The target is the WSC domain of the Arthroderma benhamiae protein ARB_07870.

Target sequence: DYTFDGCYTDTPESRALTSAAFVKENMTIAACSSLCKGYQFFGLEYGTECYCGDTRSNSSMQAPKSECNQPCGGDSSETCGAGYRIAIYKDD

Starting minibinder: QLAFLENFKFRVRVEDDLYFEFTIRQAGPRLRRFLERVLGEASDEEEFRGKARELRSSEEFKELFREFLAEHRRRRAAQ

This is the structural model for those sequences.
Amino acid sequence: DYTFDGCYTDTPESRALTSAAFVKENMTIAACSSLCKGYQFFGLEYGTECYCGDTRSNSSMQAPKSECNQPCGGDSSETCGAGYRIAIYKDD
Amino acid sequence: QLAFLENFKFRVRVEDDLYFEFTIRQAGPRLRRFLERVLGEASDEEEFRGKARELRSSEEFKELFREFLAEHRRRRAAQ
Repeated sequence: DYTFDGCYTDTPESRALTSAAFVKENMTIAACSSLCKGYQFFGLEYGTECYCGDTRSNSSMQAPKSECNQPCGGDSSETCGAGYRIAIYKDD
Repeated sequence: QLAFLENFKFRVRVEDDLYFEFTIRQAGPRLRRFLERVLGEASDEEEFRGKARELRSSEEFKELFREFLAEHRRRRAAQ
């Protein structure tokens, strides 16, 4: 099961999670979790972006959770990161 | 020539409303060698992007991409 790990800074030049990336206009947290099953982490960014990884890069710094408040493209009642902010979940 | 390729993000439709995105550094060796062969000879960015758009109809690209995607999915299934 995945639990919320935190909101982190993120840039195209230095991604926090680099094993796989998906874009879906109707992205949800559940969809990203399914796409990244088997990876240690998944992360949501900018409402529609989903990143998977087995490590979290130390170049991404923790940010206040409130900065990862962009609605998910597939469910506006959920949040899916924000611009330059990735909401990361960790497999426990 | 190789600078365009190293920085280009490939976005391939894998289902309705779902795209798999990768860079050449993430590709497996067979897919990487193919992409370097086909795209590494482009003389400018416009030619490069035109060739990259045409890859979607290439049977060799489709086969190599399928192999690459299958490795990703096999990782998901092995937990």

All structures and binding changes here are computed predictions, not measurements.

## Design 1

The binder replacements Glu21Leu, Glu36Ala and His72Arg together score below the starting design. Originally, Glu21 pairs its backbone with target Ala21, helical His72 packs and hydrogen-bonds with target Tyr39, and Glu36 makes no steady contact. The variant has no reliable predicted complex, so the cause is uncertain. The start remains the current lead.

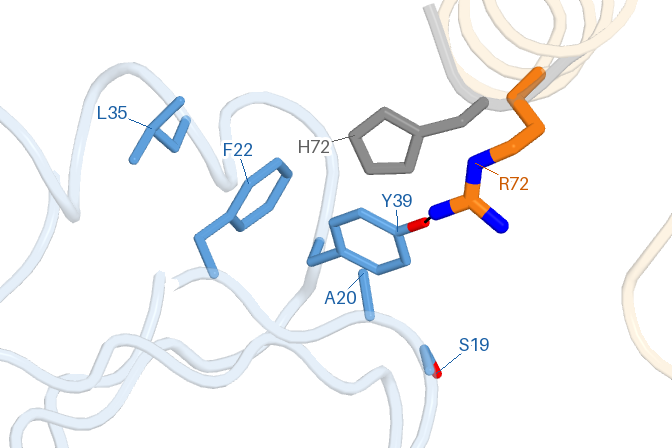
His72Arg, with the old side chain in gray, the new in orange, and target residues including Phe22, Leu35 and Tyr39 in blue. Dashes in these pictures mark polar contacts in a single prediction; the text goes by what most predictions agree on, which may be fewer bonds.

## Design 2

Combining Tyr19Thr, Leu69Arg and His72Arg is expected to reduce affinity. In the current lead, Tyr19 pairs its backbone with target Val23, while helical Leu69 has no lasting target contact. The model cannot place this binder with confidence, and no single replacement can be blamed.

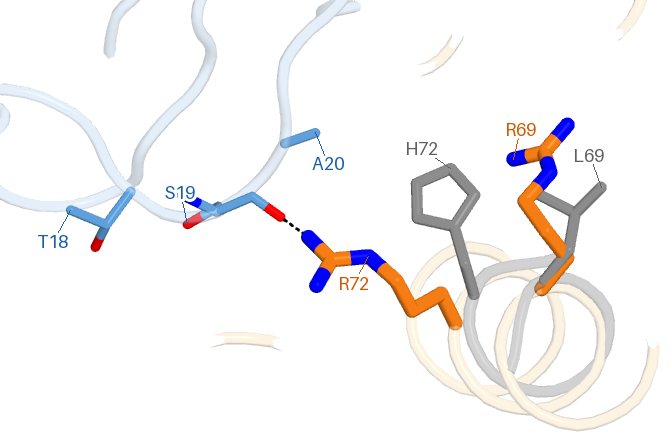
His72Arg and Leu69Arg with target Thr18, Ser19 and Ala20, the old binder overlaid on the new pose.

## Design 3

Glu21Leu, Gln26Asp and Glu41Gln are jointly disfavored by the calculation. Besides changing the pairing strand, they alter two binder loop residues: Gln26, which hydrogen-bonds to the backbone of target Thr18, and Glu41, which has no steady partner. The new binding mode is too uncertain to explain the decline.

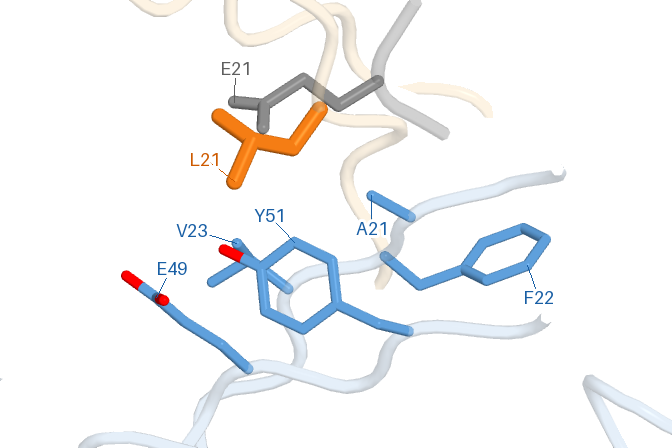
Glu21Leu with target Ala21, Val23, Glu49 and Tyr51.

## Design 4

Phe20Val alone is predicted to be slightly helpful. Both side chains rest against target Phe22, so this contact does not require an aromatic ring. Valine's preference for β-strands may explain the small gain, which comes although binder Leu18 loses contact with target Lys24. This design becomes the current lead.

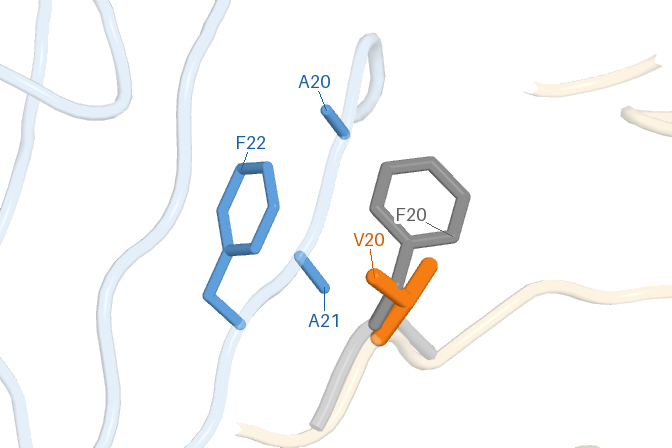
Phe20Val with target Ala20, Ala21 and Phe22.

## Design 5

For Asp17Glu with Gln26Val, the predicted effect is strongly negative. Binder Asp17 forms a salt bridge from its loop to target Lys24, and Gln26 bonds to the backbone of target Thr18. Glutamate lengthens the first side chain and valine removes the polarity of the second, but without a dependable pose neither can be tied to the loss.

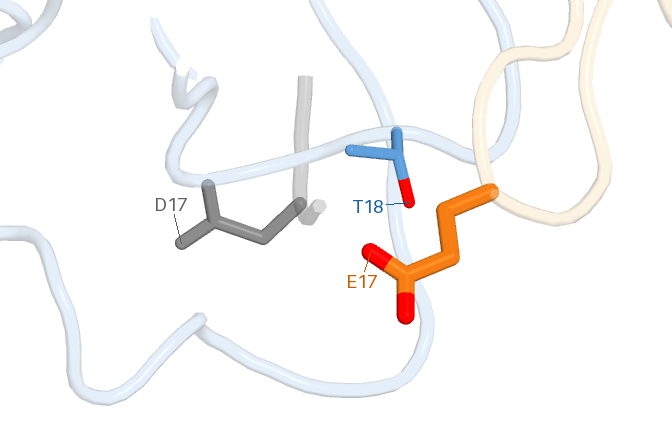
Asp17Glu and target Thr18, with the old binder superimposed on the new pose.

## Design 6

A design carrying Lys9Arg, Glu21Gln and His72Tyr scores far above the current lead. Binder Arg9, like the lysine before it, lies near the positive target Arg15, but it adds a salt bridge to target Glu49. Gln21 keeps the strand pairing and gains a hydrogen bond to target Tyr51. Tyr72 trades histidine's contacts with target Tyr39 for packing against target Phe22 and a hydrogen bond to the backbone of target Leu35.

The unchanged binder Arg11 also reaches target Val23 and Glu49. Removing the negative charge at binder position 21 plausibly helps both arginines approach Glu49, though this design cannot apportion the credit. All three replacements are carried forward.

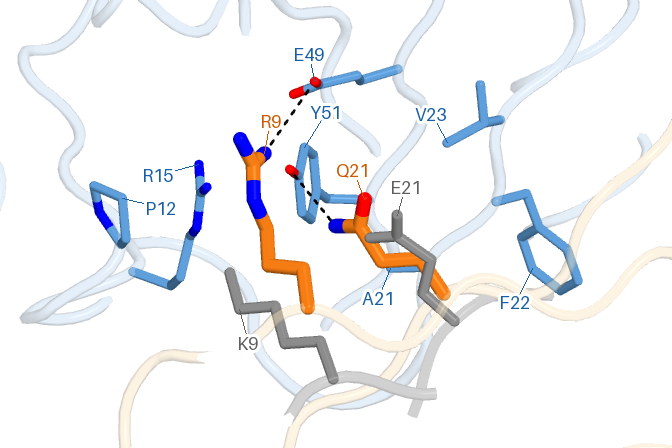
Glu21Gln and Lys9Arg with target Arg15, Val23, Glu49 and Tyr51.

## Design 7

On its own, Gln21Leu is predicted to be harmful. Leucine preserves the backbone pairing and touches target Ala21, Phe22 and Val23, but cannot hydrogen-bond to target Tyr51. Binder Arg11 also loses its contacts with target Val23 and Glu49. Hydrophobic packing apparently does not make up for the polar interactions around glutamine, which stays.

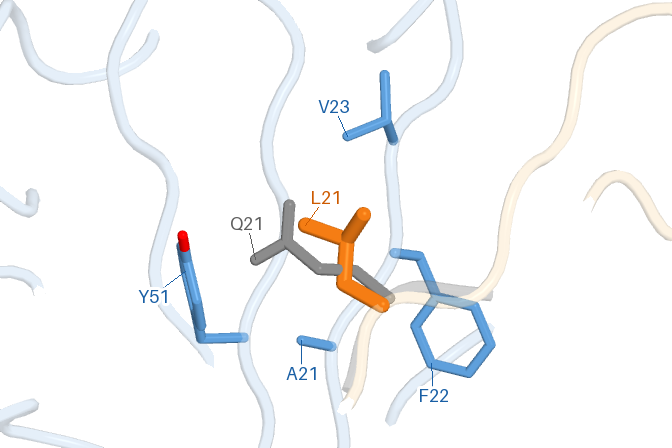
Gln21Leu with target Ala21, Phe22, Val23 and Tyr51.

## Design 8

Tyr19Phe with Gln21Glu is expected to reduce affinity greatly. Both strand positions keep their backbone hydrogen bonds, but the bond to target Tyr51 disappears, as do the salt bridges from binder Arg9 and Arg11 to target Glu49. This suggests that a carboxylate at position 21 disturbs the charged network, although a contribution from Tyr19Phe cannot be excluded.

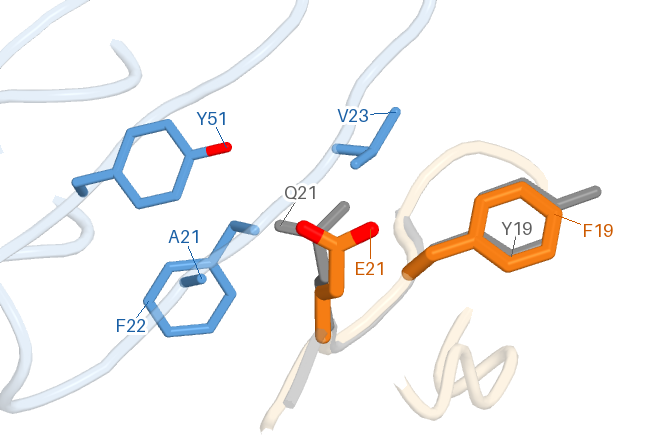
Gln21Glu and Tyr19Phe with target Ala21, Val23 and Tyr51.

## Design 9

The calculation strongly disfavors the pair Tyr19Val and Tyr72Ile. Binder Val19 still pairs with target Val23. Ile72 only grazes the target, whereas tyrosine lies against its Phe22 and bonds to its Leu35 backbone. Both salt bridges to target Glu49 are lost as well, so the damage could come from the strand, the helix or both.

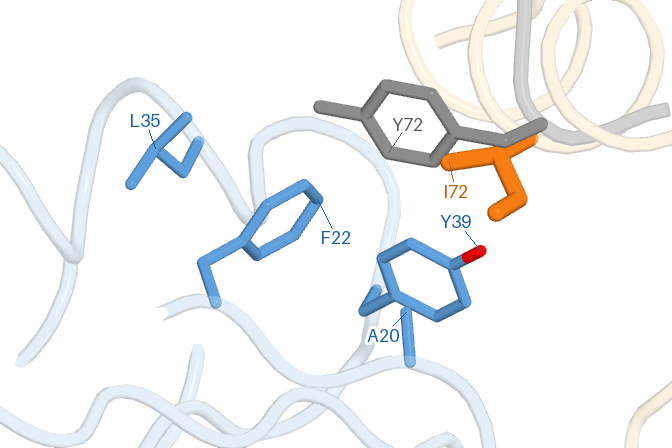
Tyr72Ile with target Ala20, Phe22, Leu35 and Tyr39.

## Design 10

Arg53Gln with Tyr72Arg is predicted to be harmless, scoring about level with the current lead. Binder position 53 has no steady target contact in either form. Arg72 gives up tyrosine's interactions and lies against target Ala20, while binder Arg76 takes over from Arg75 at target Gly38 and Tyr39. Tyrosine thus seems replaceable, perhaps because the helix contacts can rearrange. With no gain, the current lead is kept.

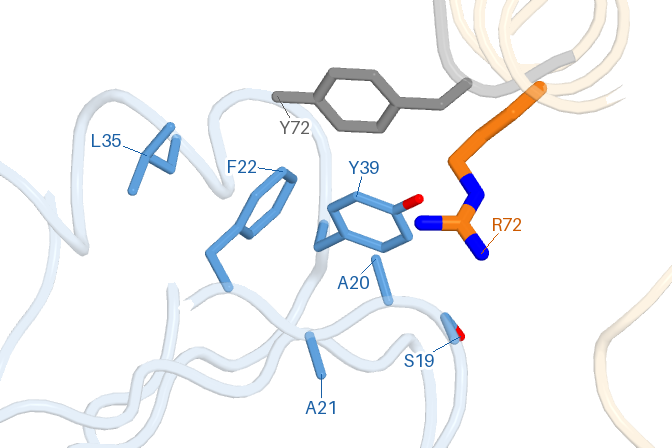
Tyr72Arg with target Ala20, Phe22, Leu35 and Tyr39.

## Design 11

Together, Arg9Glu, Gln21Glu and Tyr72Arg score far below the current lead. Binder Glu9 makes no steady contact, Glu21 lacks the bond to target Tyr51, and Arg72 merely brushes the surface. Both salt bridges to target Glu49 vanish. Since Arg72 is tolerated in Design 10, the likelier cause is the added negative charge near Glu49.

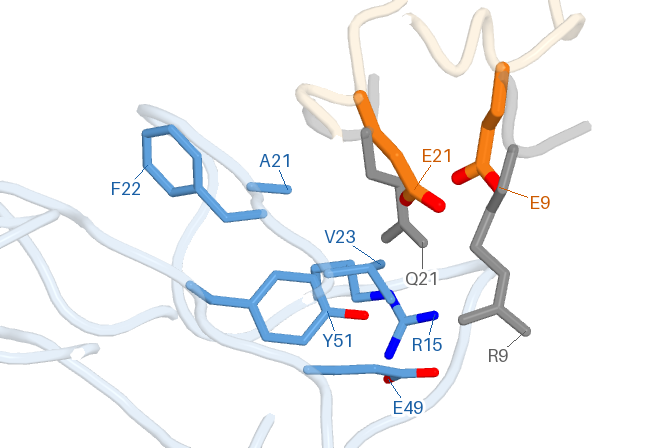
Gln21Glu and Arg9Glu with target Arg15, Glu49 and Tyr51.

## Design 12

The predicted effect of Arg11Ile with Gln21Tyr is sharply negative. Isoleucine cannot reproduce the salt bridge from binder Arg11 to target Glu49, and tyrosine is much bulkier than the glutamine that bonds to target Tyr51. Either could matter, but the model offers no trustworthy complex in which to check.

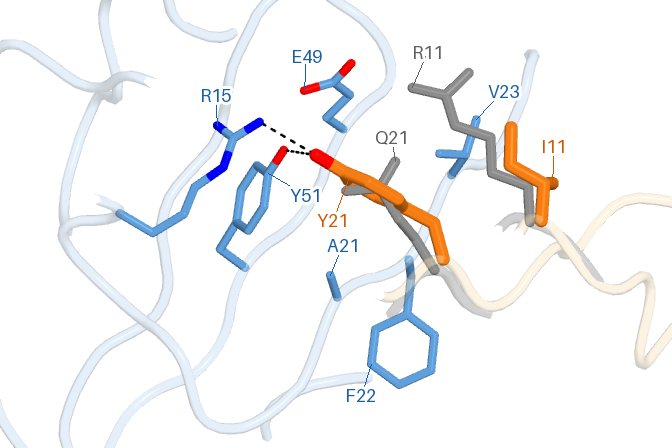
Gln21Tyr and Arg11Ile with target Val23, Glu49 and Tyr51.

## Design 13

Leu5Ala with Gln26His is expected to enhance affinity. Binder His26 packs against target Thr18 in place of glutamine's hydrogen bond, while position 5, in the first helix, has no steady contact before or after. Binder Asn7 now meets target Pro12 and Glu13, and Arg9 hydrogen-bonds to target Tyr51, although Asp17 loses its salt bridge to target Lys24. The benefit may partly reflect a small shift in how the binder sits, and either replacement could be responsible. Both enter the current lead.

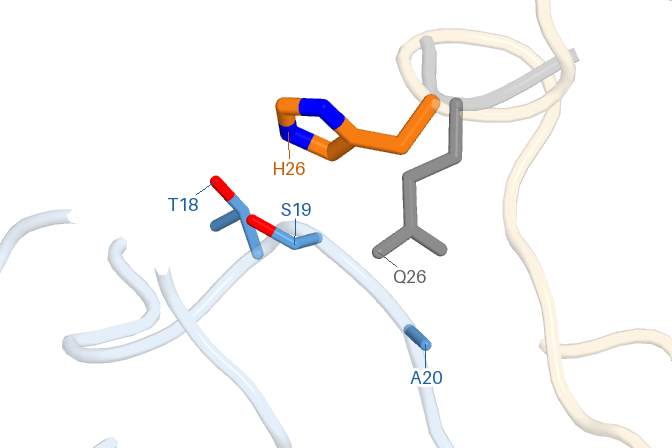
Gln26His with target Thr18, Ser19 and Ala20.

## Design 14

Asp17Asn, Arg75Asp and Arg76Leu are predicted to be very harmful in combination. In the current lead, Asp17 hydrogen-bonds along target Lys24, Glu25 and Asn26. Binder Arg75 bonds to the backbone of target Gly38, lies against Tyr39 and forms a salt bridge with Asp54, while binder Arg76 bonds to target Ser34. Repulsion between the new Asp75 and target Asp54 is plausible, but remains conjecture because the variant cannot be positioned reliably.

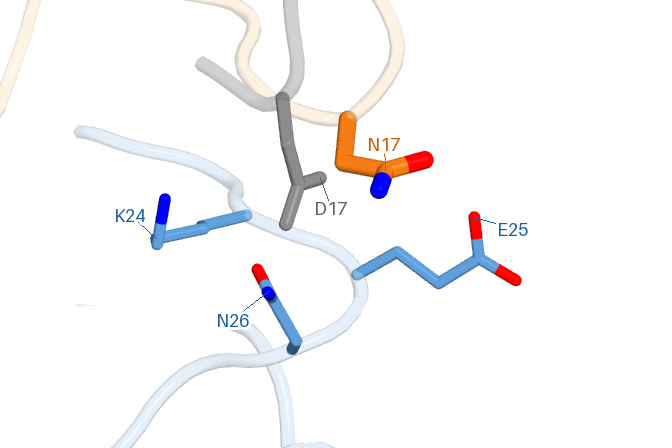
Asp17Asn with target Lys24, Glu25 and Asn26.

## Design 15

Phe8Tyr with Val20Arg is heavily disfavored by the calculation. Neither residue at binder position 8 holds a target contact. Arg20 still touches target Phe22, but brings a charge to a site previously filled by nonpolar side chains. Binder Arg9 also shifts toward target Pro12, losing Glu49 and Tyr51. Both effects may contribute, and the two replacements cannot be separated.

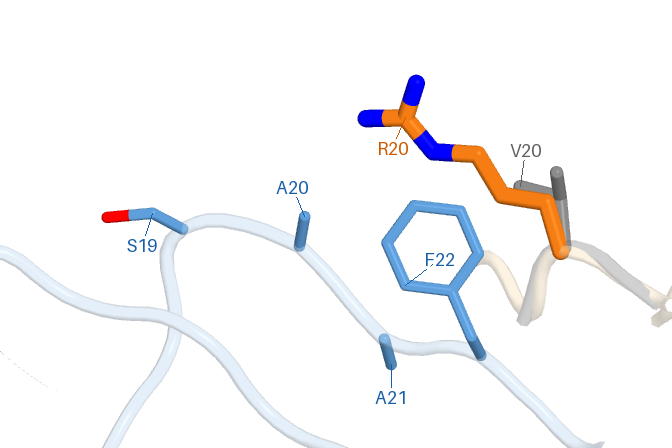
Val20Arg with target Ser19, Ala20, Ala21 and Phe22.

## The resulting binder

Design 13 is the best overall and scores far above the start. It carries Leu5Ala, Lys9Arg, Phe20Val, Glu21Gln, Gln26His and His72Tyr.

Final sequence: QLAFAENFRFRVRVEDDLYVQFTIRHAGPRLRRFLERVLGEASDEEEFRGKARELRSSEEFKELFREFLAEYRRRRAAQ

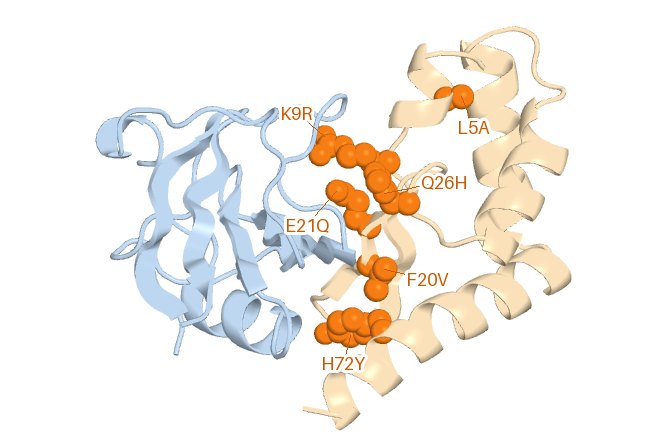
The final complex, with the target in pale blue, the binder in pale orange and side chains that differ from the start as orange spheres.

The predictions favor a binder strand whose positions 19 and 21 pair with the backbone of target Val23 and Ala21, while nonpolar Leu18 and Val20 on that strand cover target Phe22. At binder position 21 they prefer neutral, polar glutamine, which bonds to target Tyr51, accompanied by arginines at 9 and 11 that reach target Glu49.

On the binder's last helix, the favored arrangement has Tyr72 against target Phe22 and Tyr39, though arginine can be tolerated there, with Arg75 and Arg76 reaching target Asp54 and Ser34. In the binder's loops, Asp17 supplies hydrogen bonds and His26 covers target Thr18. Support for these helix and loop choices comes only from combined replacements.

The calculation argues directly against leucine at binder position 21. Less directly, it advises against acids at 9, 21 or 75, a charge at 20, and changes that cost the salt bridges to target Glu49.